# Side-chain changes in a nanobody designed against a plasmid stabilization protein

## The starting complex

The target was a plasmid stabilization protein from Flavobacteriales, possibly a single domain of it.

Target sequence: MQVLISAEAQSEFRHAVKFYEKRQKGLGKKFSNAVKSKSNFLQSNPEAAEIKYLQIRVTTVKGFPFTIHYTHSDKKILVVAIFHNSRHPDQLIR

Starting nanobody (VHH): QVQLQESGGGLVQAGGSLRLSCAASGRTNSIFMIAWFRQTPGKEREFVAAIDWSVGWPLYADSVKGRLTISRGNAKNTVSLQMNVLKPDDTAVYYCAAPGRRYSSPYIYWGQGTQVTVSS

The predicted pose of the binder on its target:
């Protein structure tokens, strides 16, 4: 299954990687690997997450307060956003 | 802060075609996708199609696949829904919708809707 990433999601991803790497050497790479691991999982399990809004499914990035917002059709996955949860406003992870 | 306006609805014979348009205005820089839903009386809104704002990747409900085509419109900040081989079951109010925030709790903006009526 092919994974496509919107320009906005790409930008959000790069920004988060940079943010974590500034906080701790190697942490940006750990974040990147966690996102890639979830993307690989979704290629085989595109309906694992429930639909949350406008046919968009939302799933977590393991170990980080980020969610991946995606949809799928015709053996393709489109990642439309990679958002910080903001459900823990008093806690910055890293 | 975002306004969505649908147009292009109307009465059409079965087998015919219509082209719906959704124009976004206001603070459109927060929009990352536009979706179409439809609703018949007594039923919940049904997803029809969506398109990613930047890449232009389309998504369709199974019920309309192969008959409807969503695309970015010719005018800035517009999305088009080409509806072909229309059936009486396609009769509904068609709404466009967009999430207004690029953040984790998106507010959903809805248009006013445009009526599509397909007669036998």
């Amino acid at each position: 299954m092919q994974v496509l990433i919107s320009a906005e999601a790409q930008s959000e991803f790069r920004h988060a990687v940079k943010f974590y790497e500034k906080r701790q050497k190697g942490l940006g790479k750990k974040f990147s690997n966690a996102v890639k691991s979830k993307s690989n999982f979704l290629q085989s399990n595109p309906e694992a997450a429930e639909i949350k809004y406008l046919q968009i499914r939302v799933t977590t990035v393991k170990g980080f307060p980020f969610t991946i917002h995606y949809t799928h059709s015709d053996k393709k996955i489109l990642v439309v956003a990679i958002f910080h949860n903001s459900r823990h406003p008093d806690q910055l992870i890293r | 802060q975002v306004q969505l306006q649908e147009s292009g609805g109307g009465l059409v014979q079965a087998g015919g075609s219509l082209r719906l348009s959704c124009a976004a205005s206001g603070r459109t820089n927060s929009i990352f996708m536009i979706a179409w839903f439809r609703q018949t009386p007594g039923k919940e809104r049904e997803f029809v199609a969506a398109i990613d704002w930047s890449v232009g990747w389309p998504l369709y409900a199974d019920s309309v696949k192969g008959r409807l085509t969503i695309s970015r419109g010719n005018a800035k900040n517009t999305v088009s829904l080409q509806m072909n081989v229309l059936k009486p079951d396609d009769t509904a109010v068609y709404y466009c919708a967009a999430p207004g925030r690029r953040y984790s709790s998106p507010y959903i903006y809805w248009g006013q809707g445009t009526q599509v009526t397909v007669s036998s």

Residues are numbered sequentially along each chain, without an antibody numbering scheme. All structures and outcomes were model predictions, and experiments might show otherwise.

The binder's CDR2 lay on target strand residues L4, T71, S73 and L78, with binder D52 near the like-charged target E8. Binder F32 in CDR1 packed against target Y53, V80 and F83. CDR3 and framework residues F37, F47 and W110 covered the target's Y53–Q55 loop, and binder K65 formed a salt bridge with target D74.

## The CDR loops and the target's strands

Round 1 introduced W57I/Y103G/I108V, which was predicted to rank above the starting binder and became the working design. In CDR2, I57 kept the tryptophan's contact with target K76 but gave up packing on L4 and L78. In CDR3, G103 lost target S86, and V108 traded target Y53 for L92. The pose shifted and binder R101 reached target E8, so the smaller side chains may have allowed better seating.

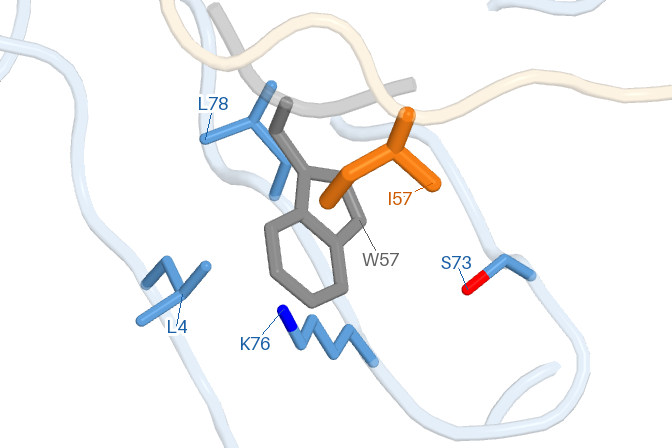
W57I beside target L4, S73, K76 and L78, with the old side chain gray, the new one orange and the target blue. These views use one predicted model apiece and draw its polar contacts as dashes; the discussion ignores those that don't recur across predictions.

In round 2, carrying R101L/S105Y, the binder was greatly impaired in predicted binding. R101 had formed a salt bridge with target E12, hydrogen-bonded to the V80 backbone and packed on E8 and F83. Leucine, which lacks a polar tip, made no lasting contact, and Y105 only grazed target Q91 in a shifted pose.

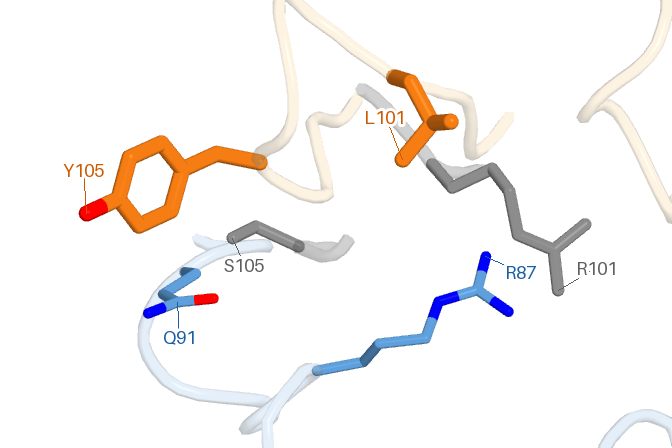
R101L/S105Y with target R87 and Q91, the old binder overlaid on the new pose.

Round 3 tested F32L/S54G/A98S, which sharply reduced predicted affinity. No reliable pose emerged. Binder F32 had spanned target Y53, I56, V80, A81 and F83, whereas S54 and A98 had been marginal, making loss of the ring a plausible but unisolated cause.

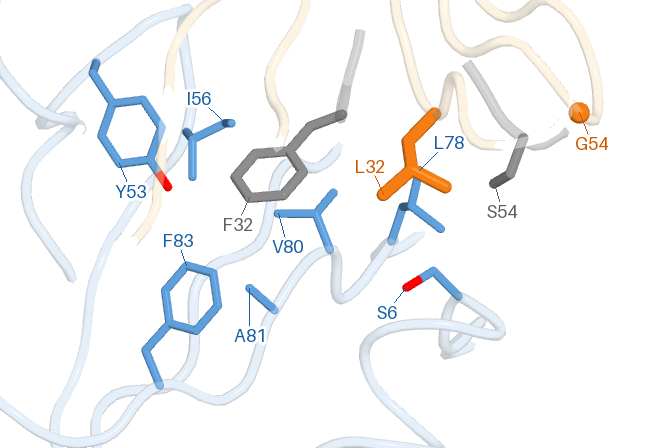
F32L/S54G with target S6, Y53, I56, L78, V80, A81 and F83.

In round 4, I34V/D52H was predicted to be beneficial and was carried forward. Binder D52 had packed only on target L78, while H52 also packed on T71 and V80 and hydrogen-bonded to T71. A polar ring probably suited this partly hydrophobic site better than a carboxylate. Binder position 34 made no steady contact either way.

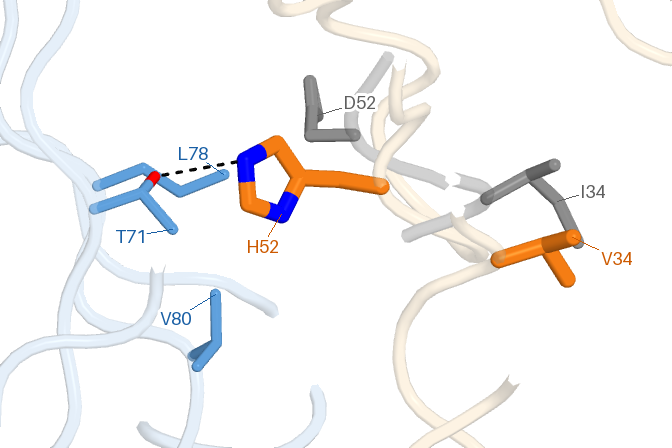
I34V/D52H with target T71, L78 and V80.

## CDR3 and the surface around target F83

With S54V/P106Y in round 5, the binder was expected to rank below the working design. V54 lost the serine's hydrogen bond to target E8. Binder P106 had nestled against target Y53, H69, F83 and L92, but tyrosine only brushed L54 in a different pose, suggesting it was too bulky.

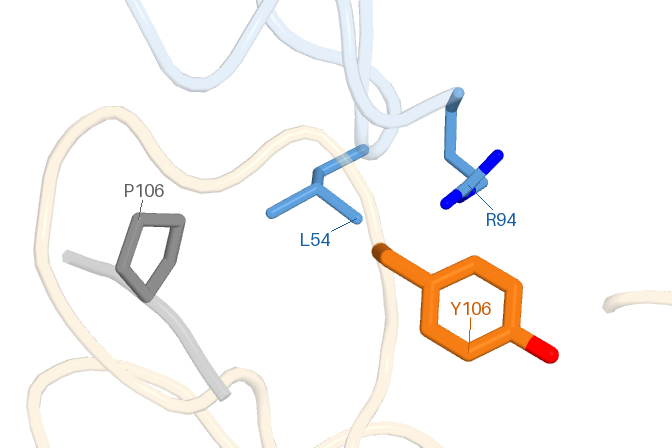
P106Y with target L54 and R94, the old binder overlaid on the new pose.

Carrying L59A/S104Q/Y107R in round 6, the binder was much weaker in modelled binding. Shortening L59 removed its packing on target T71 and S73, and R107 lost the tyrosine's contact with target L92. Q104 exchanged a hydrogen bond to target S86 for packing on T67 and N85. The pose shifted, breaking the hydrogen bonds of binder H52 and R101.

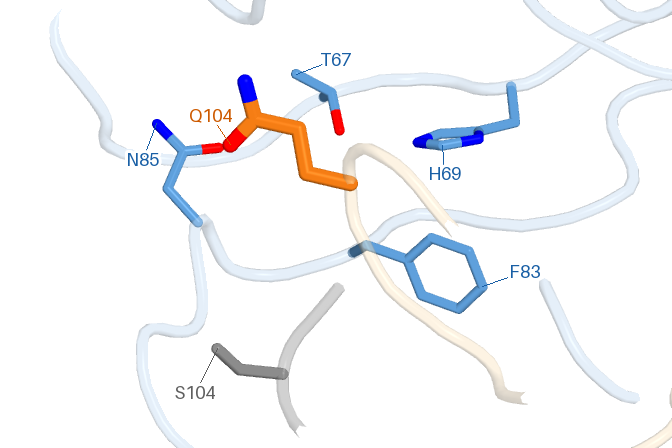
S104Q with target T67, H69, F83 and N85, the old binder overlaid on the new pose.

Round 7 combined V55T/P99L/S104Y/Y107R and greatly lowered predicted affinity. T55 loosened contact with target L78, while L99 kept the proline's partners. Y104 packed on target F83 and H84 instead of hydrogen-bonding to S86. R107 again lost target L92, and its positive charge may have been unwelcome near target R94.

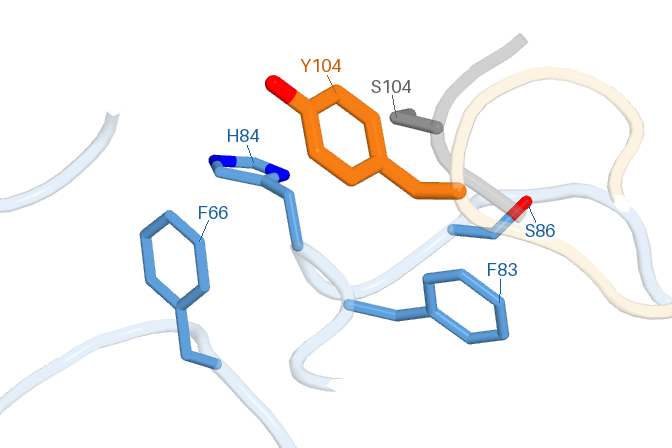
S104Y with target F66, F83, H84 and S86.

In round 8, H52M/R101F was computed to be strongly detrimental. M52 retained only target V80, and F101 packed on target H69, F83 and L92 in a shifted pose. Hydrophobic contact apparently did not replace the lost polar bonds to target T71, E12 and the V80 backbone.

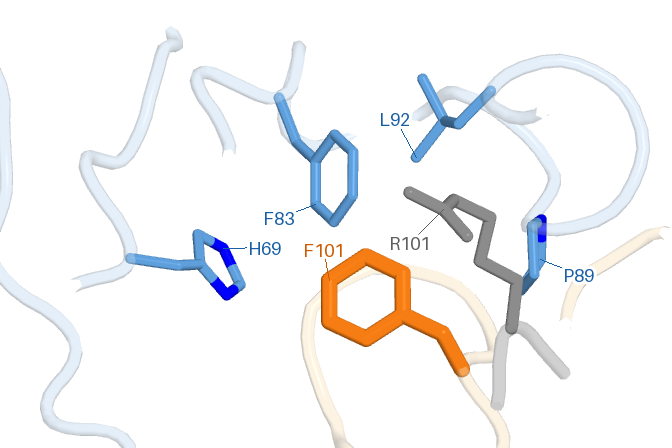
R101F with target H69, F83, P89 and L92, the old binder overlaid on the new pose.

With F32I/I57F in round 9, the binder was predicted to fall below the working design. F57 gained packing on target S73 and K76, but I32 reached only V80, and binder R101 lost its backbone hydrogen bond. As in round 3, an aliphatic residue seemed a poor substitute for the broad ring at 32.

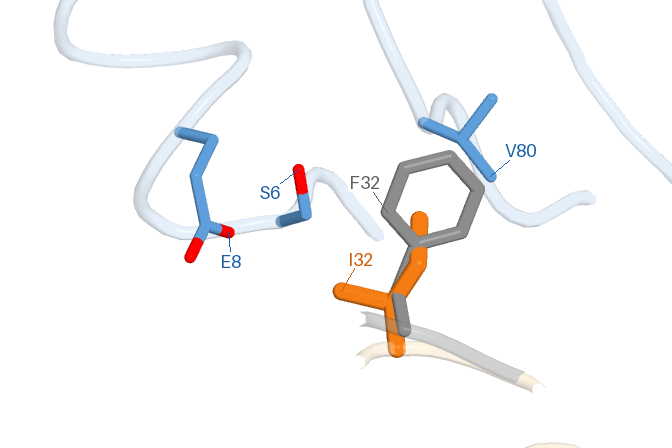
F32I with target S6, E8 and V80, the old binder overlaid on the new pose.

## The helix bearing target E8 and E12

Carrying S54K/V55E/S104N/P106V in round 10, the binder improved in predicted binding and became the working design. K54 turned a hydrogen bond with target E8 into a salt bridge, although E55, still packed on target L78, put a like charge nearby. Compact V106 kept target Y53 and F83, while N104 lost the bond to target S86. Binder P58 gained a backbone hydrogen bond to target S73. No single mutation could be credited.

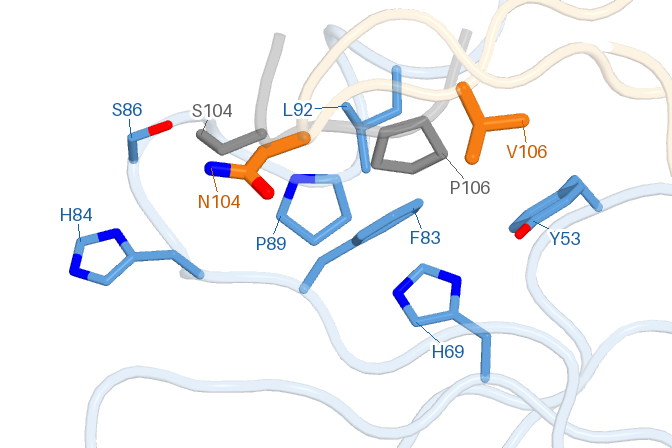
S104N/P106V with target Y53, H69, F83, H84, S86, P89 and L92.

Round 11 tested K54H/Y107D, which enhanced predicted affinity and was retained. H54 gave up the salt bridge and only skimmed target E8, so that bridge appeared dispensable. Binder Y107 had by then only slight contact with target L92, and D107 lay at the edge of target R94, where negative charge may have helped. Binder N104 also gained a hydrogen bond to the target's H84 backbone.

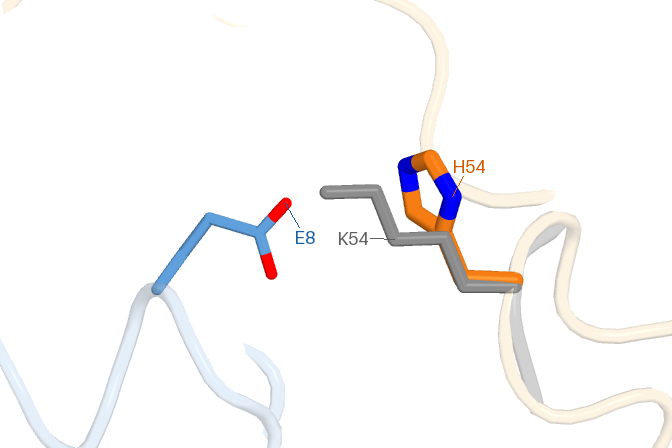
K54H beside target E8.

In round 12, M33A/R101H/R102S was predicted to be highly detrimental. A33 lost the methionine's packing on target L54 and I56. H101 hydrogen-bonded to target E12, but without the salt bridge or the bond to the V80 backbone. S102 removed a like charge near target R94, which apparently did not compensate.

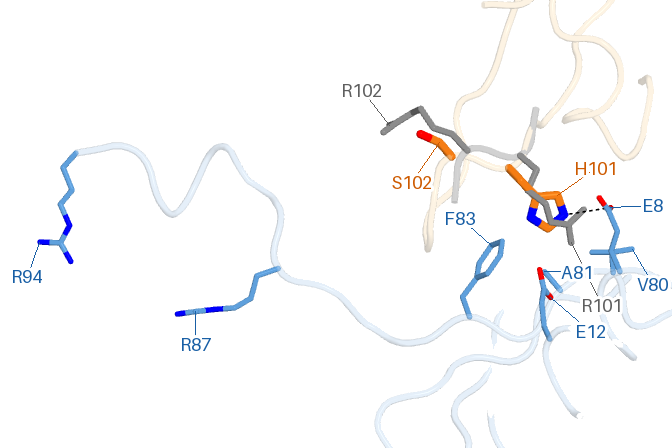
R101H/R102S with target E8, E12, V80, A81, F83, R87 and R94.

With P58F/R101G in round 13, the binder was expected to rank below the working design. F58 preserved the backbone bond to target S73, but G101 lost the arginine's contacts. Neighbouring binder R102 took over target E8 and E12, perhaps a partial rescue, while binder H52 lost its hydrogen bond and K65 its salt bridge.

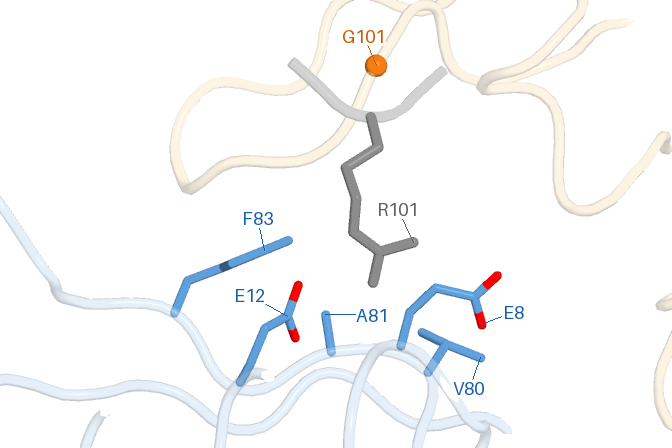
R101G with target E8, E12, V80, A81 and F83.

Carrying L59S/P99V/R101F/G103R in round 14, the binder was severely impaired in predicted binding. S59 lost most contact with the target's T71–S73 strand, and V99 lost target Y53. F101 packed on target V80, A81 and F83 without polar bonds. R103 only grazed target E12, so it did not stand in for the missing arginine.

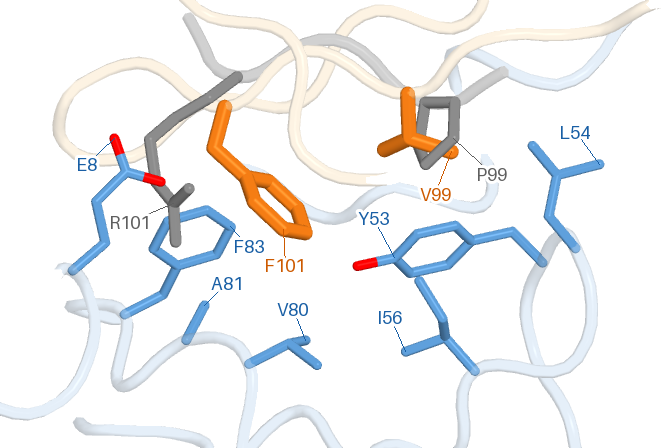
P99V/R101F with target E8, Y53, L54, I56, V80, A81 and F83.

Round 15 tested R101V/G103M, which reduced computed affinity. V101 packed only on target F83, and M103 scarcely reached target S86. A new hydrogen bond from binder H54 to target E8 seemingly did not offset the loss of the arginine.

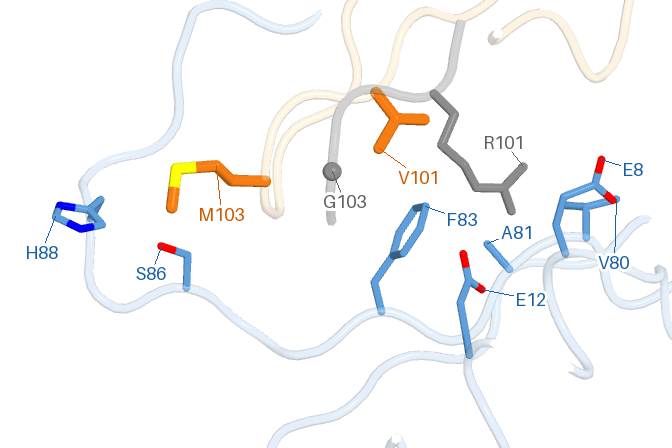
R101V/G103M with target E8, E12, V80, A81, F83, S86 and H88.

## The rim and the patch at target T71

In round 16, P58T/S105R was predicted to be inconsequential and was not adopted. T58 kept the bond to target S73, as expected for a backbone interaction. R105, like the serine before it, made only glancing contacts around target F83, consistent with a peripheral position.

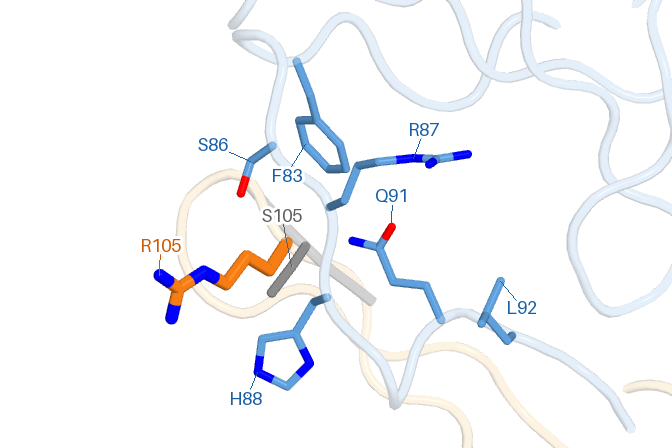
S105R with target F83, S86, R87, H88, Q91 and L92.

With M33V/H52F in round 17, the binder was predicted to rank far below the working design. The shorter V33 hardly reached target L54 and I56. F52 packed on target T71, L78 and V80 but could not make the histidine's hydrogen bond, and binder R101 lost its bond to the V80 backbone.

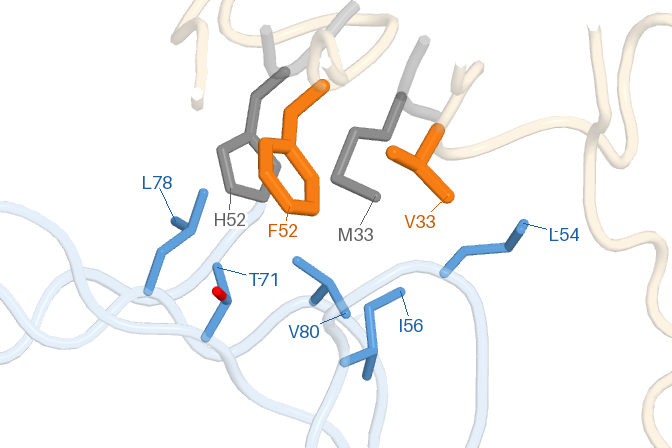
M33V/H52F with target L54, I56, T71, L78 and V80.

## The resulting design and the target's preferences

The best design came from round 11 and combined the mutations of rounds 1, 4, 10 and 11. It was predicted to bind far better than the starting nanobody, with a confidently modelled interface.

Final sequence: QVQLQESGGGLVQAGGSLRLSCAASGRTNSIFMVAWFRQTPGKEREFVAAIHWHEGIPLYADSVKGRLTISRGNAKNTVSLQMNVLKPDDTAVYYCAAPGRRGNSVDVYWGQGTQVTVSS

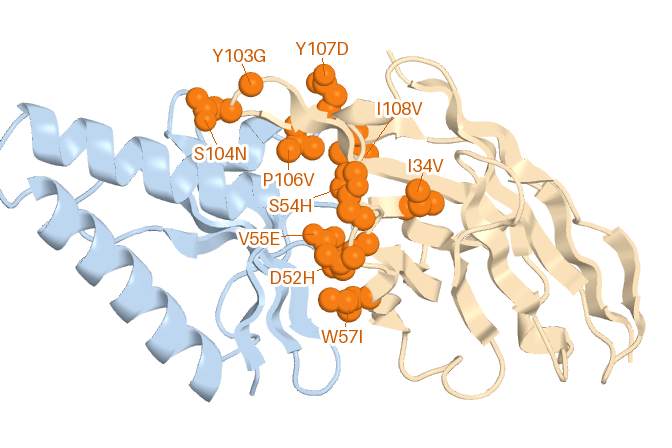
The final complex, with the target pale blue, the binder pale orange and side chains differing from the start as orange spheres.

Because mutations were always tested in groups, preferences at single positions remained inferences. The predictions most consistently favored arginine at binder position 101, linking target E12 to the V80 backbone, since every variant that replaced it fared worse. They also favored histidine at 52, which combined packing with a hydrogen bond to target T71.

Among the binder's hydrophobic contacts, the predictions favored aromatic F32 on target I56 and V80, long M33 on L54 and I56, L59 on T71 and S73, and P99 on Y53 and L54. Binder F37, F47 and W110 covered the same target loop but were never varied. Binder position 54 did best with a polar or basic side chain near target E8, 106 with a compact one on target Y53 and F83, and 107 with aspartate near target R94.

The predictions disfavored nonpolar replacements at binder positions 52 and 101, loss of the ring at 32, shorter side chains at 33 and 59, a large aromatic at 106, and arginine at 107.